# Mutating a nanobody against a MOSC domain protein

The target is a MOSC domain-containing protein from an unclassified Pseudoalteromonas, and the sequence used may be just one domain of it. The site combines strands near both ends of the chain, a hydrophobic helical patch and several acidic side chains. The binder is a 124-residue nanobody. All structures and binding effects described here come from computation, not measurement.

Target sequence: MAVLCAIGFKHLKGGPIFEADKAKVTKAEGVNLGLPRKPSNRQVTILSLEQWLEACSALNITLPWFTRRANLLVSGIEFNAGHIGKVINIGDLQLLVTGETEPCYKMDWVHPGLSAALNCYFRAGVTCKVINNANIEVGNAMHITEQLSLF

Starting nanobody: QVQLVESGGGLVQAGGSLRLSCAASRRDIRLLSYAWFRQAPGKEREFVAKIRTVFGTTTYGDSVKGRFTISRDNAEYLVYLQMDSLKPEDTAVYYCAAERTASKSNDESKFDYWGQGTQVTVSS

Predicted complex (target, then binder):
């Protein structure tokens, strides 16, 4: 079973990552805890704990998940290309999966080879766009569904 | 199902030290927080200490700050509570707990897995 494990946010571009147990998520602003994120294909980013640990294991290192600077950490799921275009449900929140998160070369400043280790098998996570306004809390169940159809 | 087993409880003089251990029955890398709670006779269960493995942070209840230290040994899936400068008011049943999230909440309702408890008695 997949679950929301942690929520991260920042107050300043390039600034430190802070954590919260609860957040409001809106179509207009994304994860509404710091800097707002207007609607885009990268409005909310989600990292899989298992895939993050796989990247760290490939380099024989241990790094906290917020090193990747994603908004949400989940466990119990591994992302793949088949999830693109589907809907991630976290409690009542719906997020459209828009693509794979592309790791920044700045990851190599943290540890040599980290960008390359993240740049396969969705280890850097997925990018999403917010479909509805909802509140989320660490511990919410997570699952993936097809995007709704009018037919 | 993960089971937690506490050990190291017993009788100790005031001012003394004791170390509690908590062992998980199976390894589960998704257990992201471990905590200790305690319950004295006739009182509500209270938070003692928590370690969040993902963030590497520890938190403590006000009554034990500076005296108790929570730590872990990831290789053996062991969590410890080192209790120093013990007082008669520390007498309680101590419970180990764990959860799948890295929640900042210390509320007992957030913990999914619980041990059976171990008795600590501090004599004056």
């Amino acid at each position: 079973m997949a679950v929301l494990c942690a929520i991260g946010f920042k107050h300043l571009k390039g600034g430190p990552i802070f954590e919260a147990d609860k957040a409001k998520v809106t179509k207009a602003e994304g994860v509404n805890l710091g800097l707002p994120r207007k609607p885009s294909n990268r409005q909310v980013t989600i990292l899989s704990l298992e895939q993050w640990l796989e990247a760290c294991s490939a380099l024989n290192i241990t790094l906290p998940w917020f090193t990747r600077r994603a908004n949400l950490l989940v466990s119990g799921i591994e992302f793949n290309a088949g999830h693109i275009g589907k809907v991630i449900n976290i409690g009542d929140l719906q997020l459209l999966v828009t693509g794979e998160t592309e790791p920044c070369y700045k990851m190599d400043w943290v540890h040599p080879g980290l960008s390359a280790a993240l740049n396969c098998y969705f280890r850097a996570g997925v990018t999403c766009k917010v479909i509805n306004n909802a509140n989320i809390e660490v511990g919410n169940a997570m699952h993936i569904t097809e995007q709704l159809s009018l037919f | 199902q993960v089971q937690l087993v506490e050990s190291g409880g017993g009788l100790v003089q005031a001012g003394g030290s004791l170390r509690l251990s908590c062992a998980a029955s199976r390894r589960d890398i998704r257990l992201l927080s471990y905590a200790w709670f305690r319950q004295a006779p006739g009182k509500e269960r209270e938070f003692v200490a928590k370690i969040r493995t993902v963030f590497g942070t520890t938190t403590y209840g006000d009554s034990v700050k500076g005296r108790f230290t929570i730590s872990r040994d990831n290789a053996e899936y062991l969590v410890y509570l080192q209790m120093d400068s013990l007082k008669p008011e520390d007498t309680a049943v101590y419970y180990c707990a764990a959860e799948r999230t890295a929640s900042k909440s210390n509320d007992e309702s957030k913990f999914d897995y619980w041990g059976q408890g171990t008795q600590v008695t501090v004599s004056s």

Residues are numbered sequentially along each chain, not by an antibody scheme. At the start, the binder's CDR1 places L32 against target C5 and L49. In CDR2, R52 forms a salt bridge with target E19, while V54 and F55 lean on target W65. CDR3 reaches target M1, C5, E19, D21, S75, E137 and V138. Each step mutates the binder and compares the result with the incumbent, the best design so far.

Step 1. Binding-wise, the R100S, S105H variant is predicted to be severely impaired. In CDR3, R100 hydrogen bonds to target S75 and the backbone of M1, whereas S105 only grazes target D21. The variant cannot be placed reliably on the target. Serine is probably too short to replace the arginine, but the bulkier histidine may also matter. The starting design remains the incumbent.

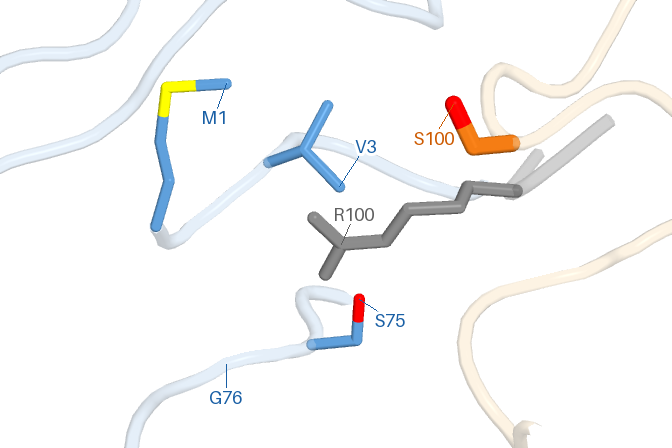
R100S overlaid on the incumbent's pose near target M1, V3 and S75, with the old side chain gray, the new one orange and target residues blue. Dashes in these pictures mark polar contacts in a single prediction; the text goes by what most predictions agree on, which may be fewer bonds.

Step 2. For the K104L variant, the predicted strength of binding persists at about the same level. This CDR3 lysine hydrogen bonds to the backbone of target E19 and rests against E19 and D21. Leucine gives up that bond, adds contact with target A20 and keeps the backbone hydrogen bond to D21. Binder R100 also loses its bond to target S75. Extra nonpolar contact may offset the polar losses, so a positive charge seems dispensable here. The mutation is not kept.

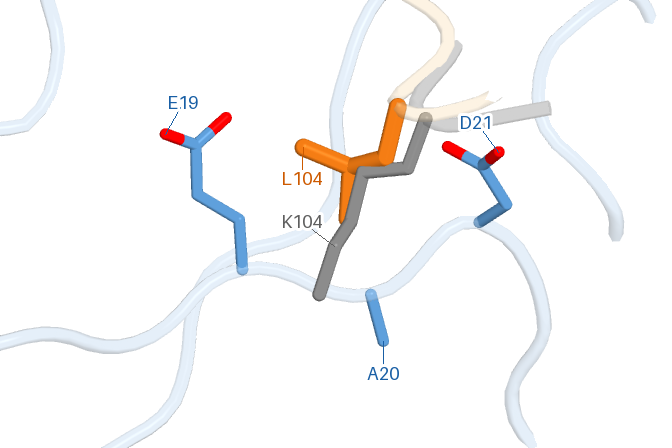
K104L beside target E19, A20 and D21.

Step 3. For the F55W variant, the computed verdict is an improved binder. In CDR2, phenylalanine touches target A6, E19, W65 and F66. Tryptophan leaves A6 and E19 and lies against P64, W65 and F66, while binder V54 loses its contact with W65. The broader ring plausibly suits this surface of proline and aromatic residues. F55W enters the incumbent.

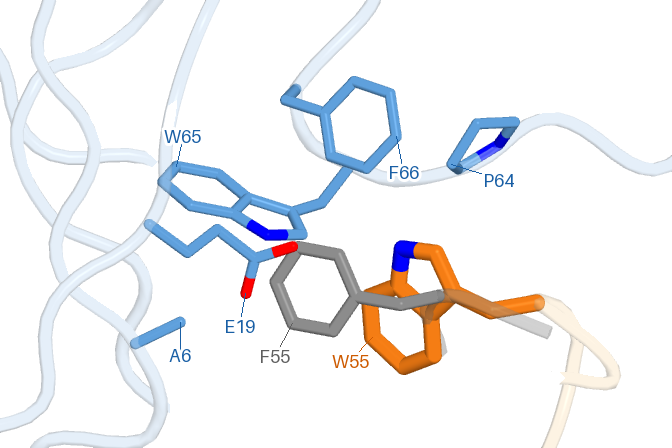
F55W with target A6, E19, P64, W65 and F66.

Step 4. For binding to the target, the combination of R30Q, L32G and R100K is predicted to be very harmful. In the incumbent, CDR1's R30 lies against target E50 and S75, L32 covers target C5 and L49, and R100 engages target M1, V3 and S75. No dependable binding geometry emerges for the variant. Glycine removes a hydrophobic side chain, and neither glutamine nor lysine reproduces arginine's flat hydrogen-bonding group. Any of these could contribute, and none is kept.

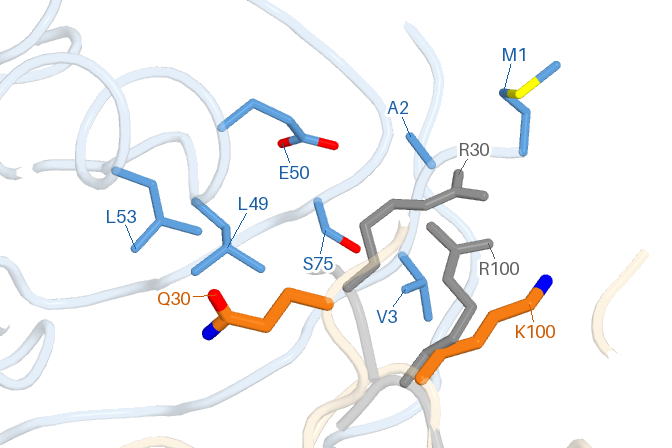
R30Q and R100K overlaid on the incumbent's pose near target M1, V3, E50 and S75.

Step 5. T101I and S103Q are evaluated together, and the computed call is strongly unfavorable. In CDR3, T101 fits against target C5 and V138, and S103 hydrogen bonds to target D21. The variant's position on the target is uncertain. Both replacements are larger, so crowding where the loop runs close to the target is one possible explanation. The incumbent stands.

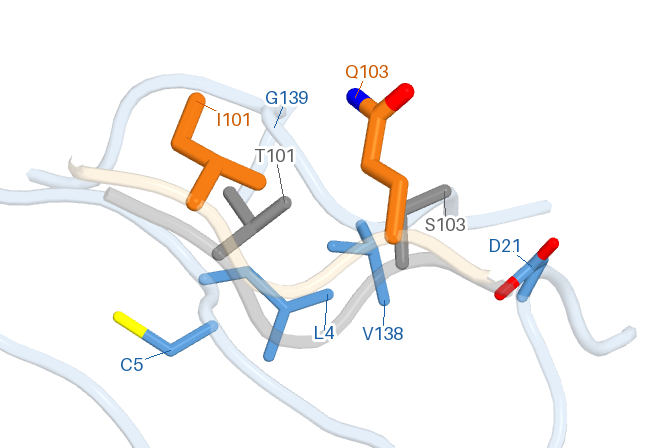
T101I and S103Q near target C5, D21 and V138.

Step 6. Binding-wise, the W55F, S103G, K104R variant is modelled as much weaker. It removes the tryptophan from target P64, W65 and F66, deletes the hydroxyl that bonds to target D21, and replaces the lysine that bonds to the E19 backbone. No clear pose results. The starting design docks with F55, which suggests that at least one CDR3 mutation adds to the damage. All three are discarded.

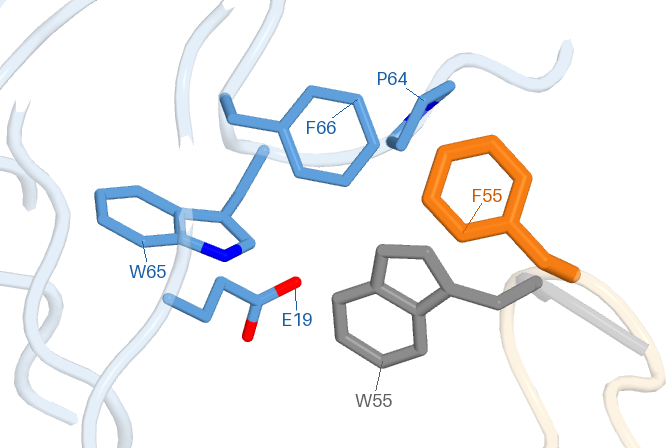
W55F overlaid on the incumbent's pose beside target E19, P64, W65 and F66.

Step 7. For the R30Q, R100M, S103T variant, the predicted strength of binding shrinks sharply. The mutations remove the arginines from the target's M1, E50 and S75 region and add a methyl group to the residue that bonds to target D21. The model cannot settle on a complex. Methionine is long but cannot donate arginine's hydrogen bonds, although its share of the loss is unknown. The incumbent is unchanged.

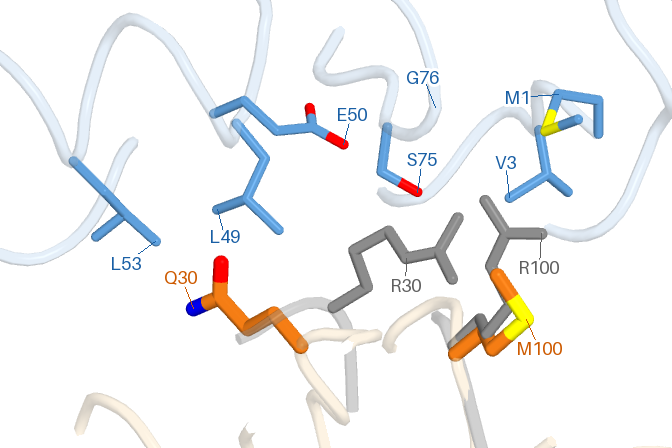
R30Q and R100M overlaid on the incumbent's pose near target M1, V3, E50 and S75.

Step 8. For the V54I, K104L variant, the computed verdict is a greatly improved binder. In CDR2, valine only brushes target T62, L63 and P64, whereas isoleucine makes a hydrophobic contact with target L53. L104 again trades the hydrogen bond to the E19 backbone for contact with A20, and keeps its hold on D21. Binder W55 loses contact with target F66. K104L was neutral in step 2, which hints at a role for the isoleucine, but that was before F55W and V54I is not tested alone. Both mutations are carried forward.

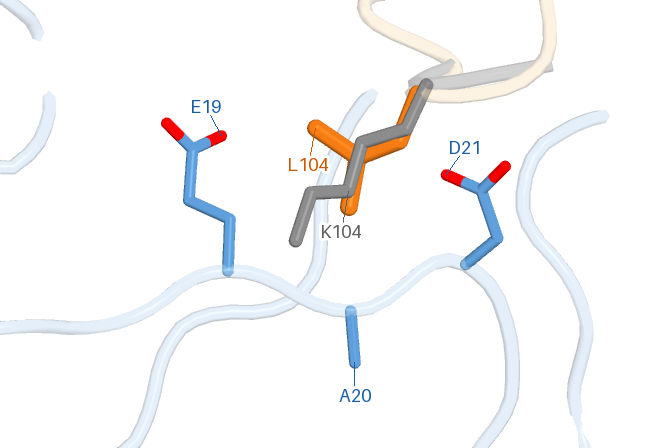
K104L next to target E19, A20 and D21.

Step 9. For binding to the target, the combination of L31I, Y34T and E99R is predicted to be beneficial. Neither the CDR1 positions 31 and 34 nor the CDR3 position 99 touches the target consistently, before or after. Elsewhere, binder R30 takes over from R100 the hydrogen bonds to target S75 and the M1 backbone. The mutations may reshape the loops or make the charge better suited to an acidic site, but direct contacts do not explain the gain. All three join the incumbent.

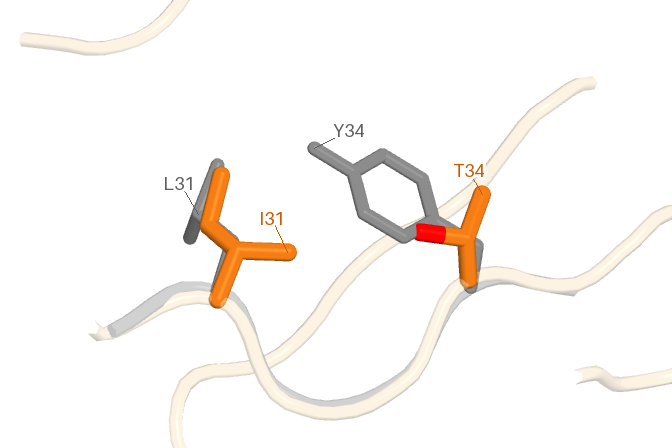
L31I and Y34T, with no target residue close enough to be drawn.

Step 10. R52G is evaluated next, and the computed call is unfavorable. The CDR2 arginine forms a salt bridge with target E19, while glycine makes no lasting contact. Binder L104 also loses E19, and R30 loses its bonds to target M1 and S75. New contacts from R100 to target M1 and V3, and from W55 to target L63, evidently do not compensate. The salt bridge probably helps position the binder, and R52 stays.

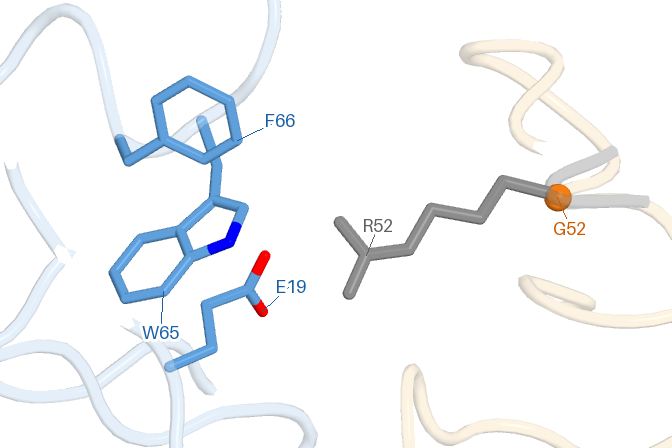
R52G near target E19, W65 and F66.

Step 11. Binding-wise, the W55F variant is predicted to be heavily impaired. In the incumbent, W55 nestles against target L49, P64 and W65 and hydrogen bonds to the backbone of L63. Phenylalanine touches only W65 and F66, and has no ring NH to donate. This single mutation agrees with step 3 and suggests that both the size and the hydrogen bond of tryptophan count. W55 is retained.

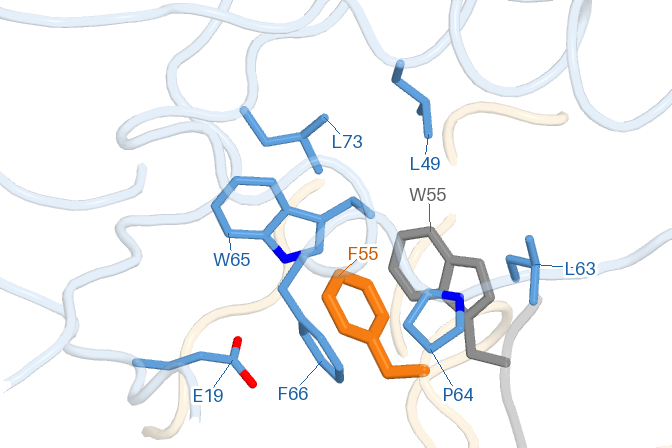
W55F among target L49, L63, P64, W65 and F66.

Step 12. For the W55H, T101W variant, the predicted strength of binding falls steeply, and the pose becomes unreliable. Histidine can donate a hydrogen bond but offers less surface to target L49, P64 and W65. At position 101, tryptophan may be too bulky for the place threonine occupies against target C5 and V138. The two effects cannot be separated, and neither mutation is kept.

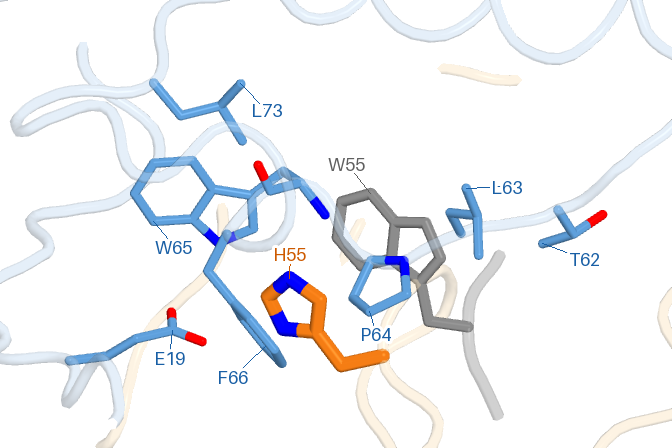
W55H near target L63, P64, W65 and F66.

Step 13. For the R52L, R100P, L104G variant, the computed verdict is a badly impaired binder, with no trustworthy placement. Leucine cannot form the salt bridge to target E19, and glycine strips away the side chain lying along target E19, A20 and D21. R100 now only skims target V3, C5 and S75, but proline could distort CDR3. The incumbent holds.

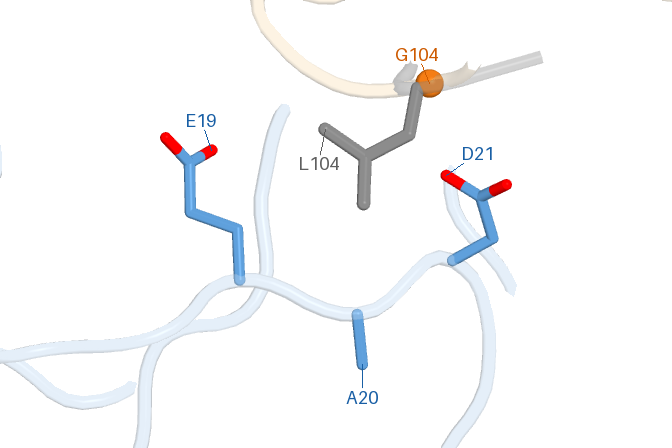
L104G beside target E19, A20 and D21.

Step 14. For binding to the target, the combination of W55K, T101S and A102T is predicted to be highly damaging. Lysine puts a flexible, charged chain where tryptophan meets a hydrophobic patch. Serine lacks the threonine methyl that may help cover target C5 and V138, and A102T adds branching where the binder's backbone hydrogen bonds to that of C5. The variant finds no convincing pose, so these explanations remain tentative. It is set aside.

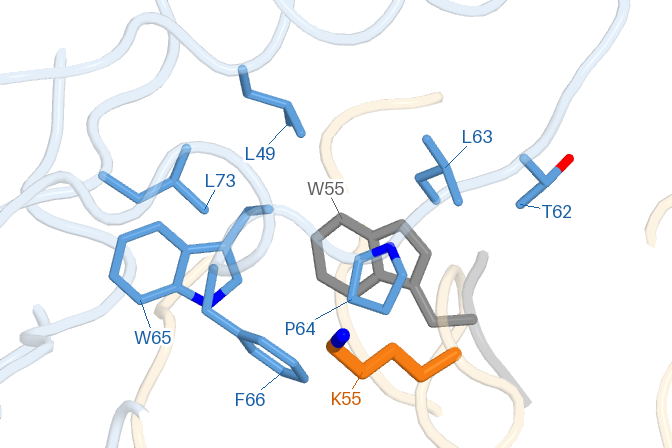
W55K overlaid on the incumbent's pose near target L49, L63, P64 and W65.

Step 15. L32Y, R100A and L104Q are evaluated together, and the computed call is very unfavorable, with the docking left unresolved. Tyrosine may crowd target C5 and L49, where L32 sits. Glutamine makes the contact with target E19, A20 and D21 more polar, and alanine truncates an arginine that touches the target only lightly. No single cause is established, and the incumbent remains.

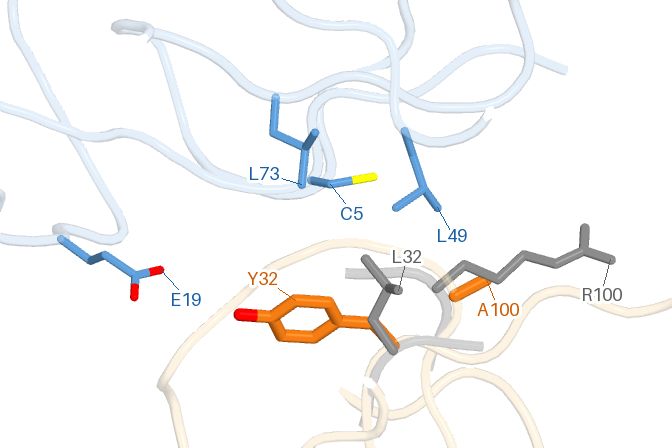
L32Y and R100A overlaid on the incumbent's pose near target C5, E19, L49 and L73.

Step 16. Binding-wise, the R30S, I54D, L104F variant is modelled as far weaker. S30 loses the hydrogen bonds to target M1 and S75, though binder R100 picks them up. D54 leaves target L53 and only grazes T62 and W65, while neighboring W55 loses target L49, W65 and the bond to L63. F104 keeps target E19 and D21 but not A20. A charge beside the hydrophobic patch may unsettle CDR2, though I54D is not isolated. The variant is not kept.

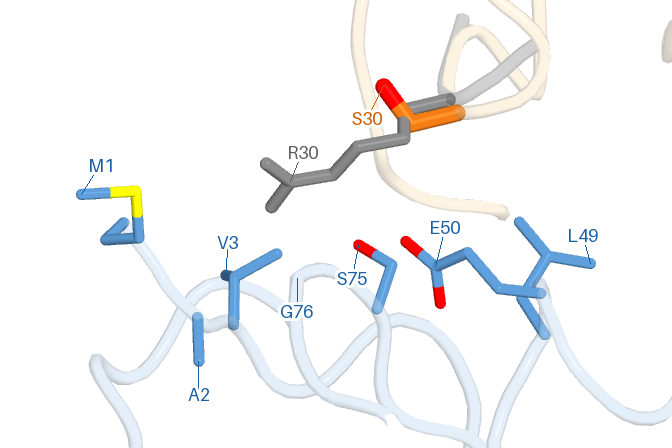
R30S near target M1, E50 and S75.

The best design overall is the incumbent from step 9, carrying L31I, Y34T, V54I, F55W, E99R and K104L. It is predicted to bind far better than the starting nanobody, and its interface is modelled with confidence.

Final nanobody: QVQLVESGGGLVQAGGSLRLSCAASRRDIRILSTAWFRQAPGKEREFVAKIRTIWGTTTYGDSVKGRFTISRDNAEYLVYLQMDSLKPEDTAVYYCAARRTASLSNDESKFDYWGQGTQVTVSS

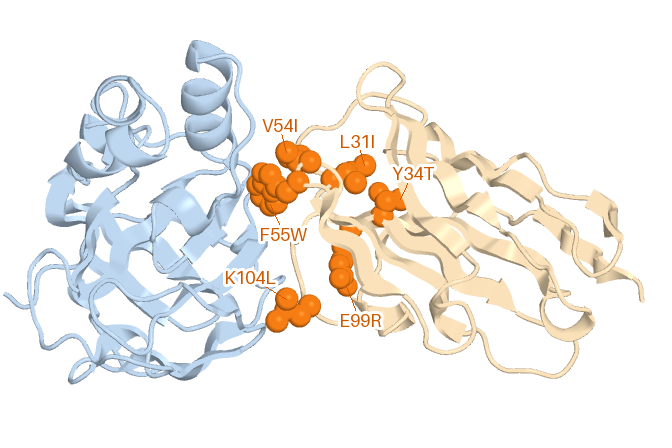
The final complex, with the target pale blue, the binder pale orange and side chains that differ from the start as orange spheres.

Against this target, the predictions favor hydrophobic coverage of the helical patch, supported by well-placed polar contacts. The clearest preferences are tryptophan at binder position 55, covering target L49, P64 and W65 and bonding to the L63 backbone, and arginine at 52, pairing with target E19. The best design also has isoleucines at 29 and 54 against target L53, leucine at 32 against target C5 and L49, and arginine at 30 reaching target M1 and S75.

In CDR3, the favored design keeps small residues at 101 to 103: threonine against target C5 and V138, alanine bonding backbone to backbone with C5, and serine bonding to D21. Position 104 accepts lysine or leucine, its backbone and that of S105 hold target D21, and K110 pairs with target E137. The predictions argue most directly against phenylalanine at 55 and glycine at 52. With less certainty, because these mutations come only in combinations, they discourage charge at 54 or 55, changes of size at 32 and 101 to 103, and replacing the arginines at 30 and 100.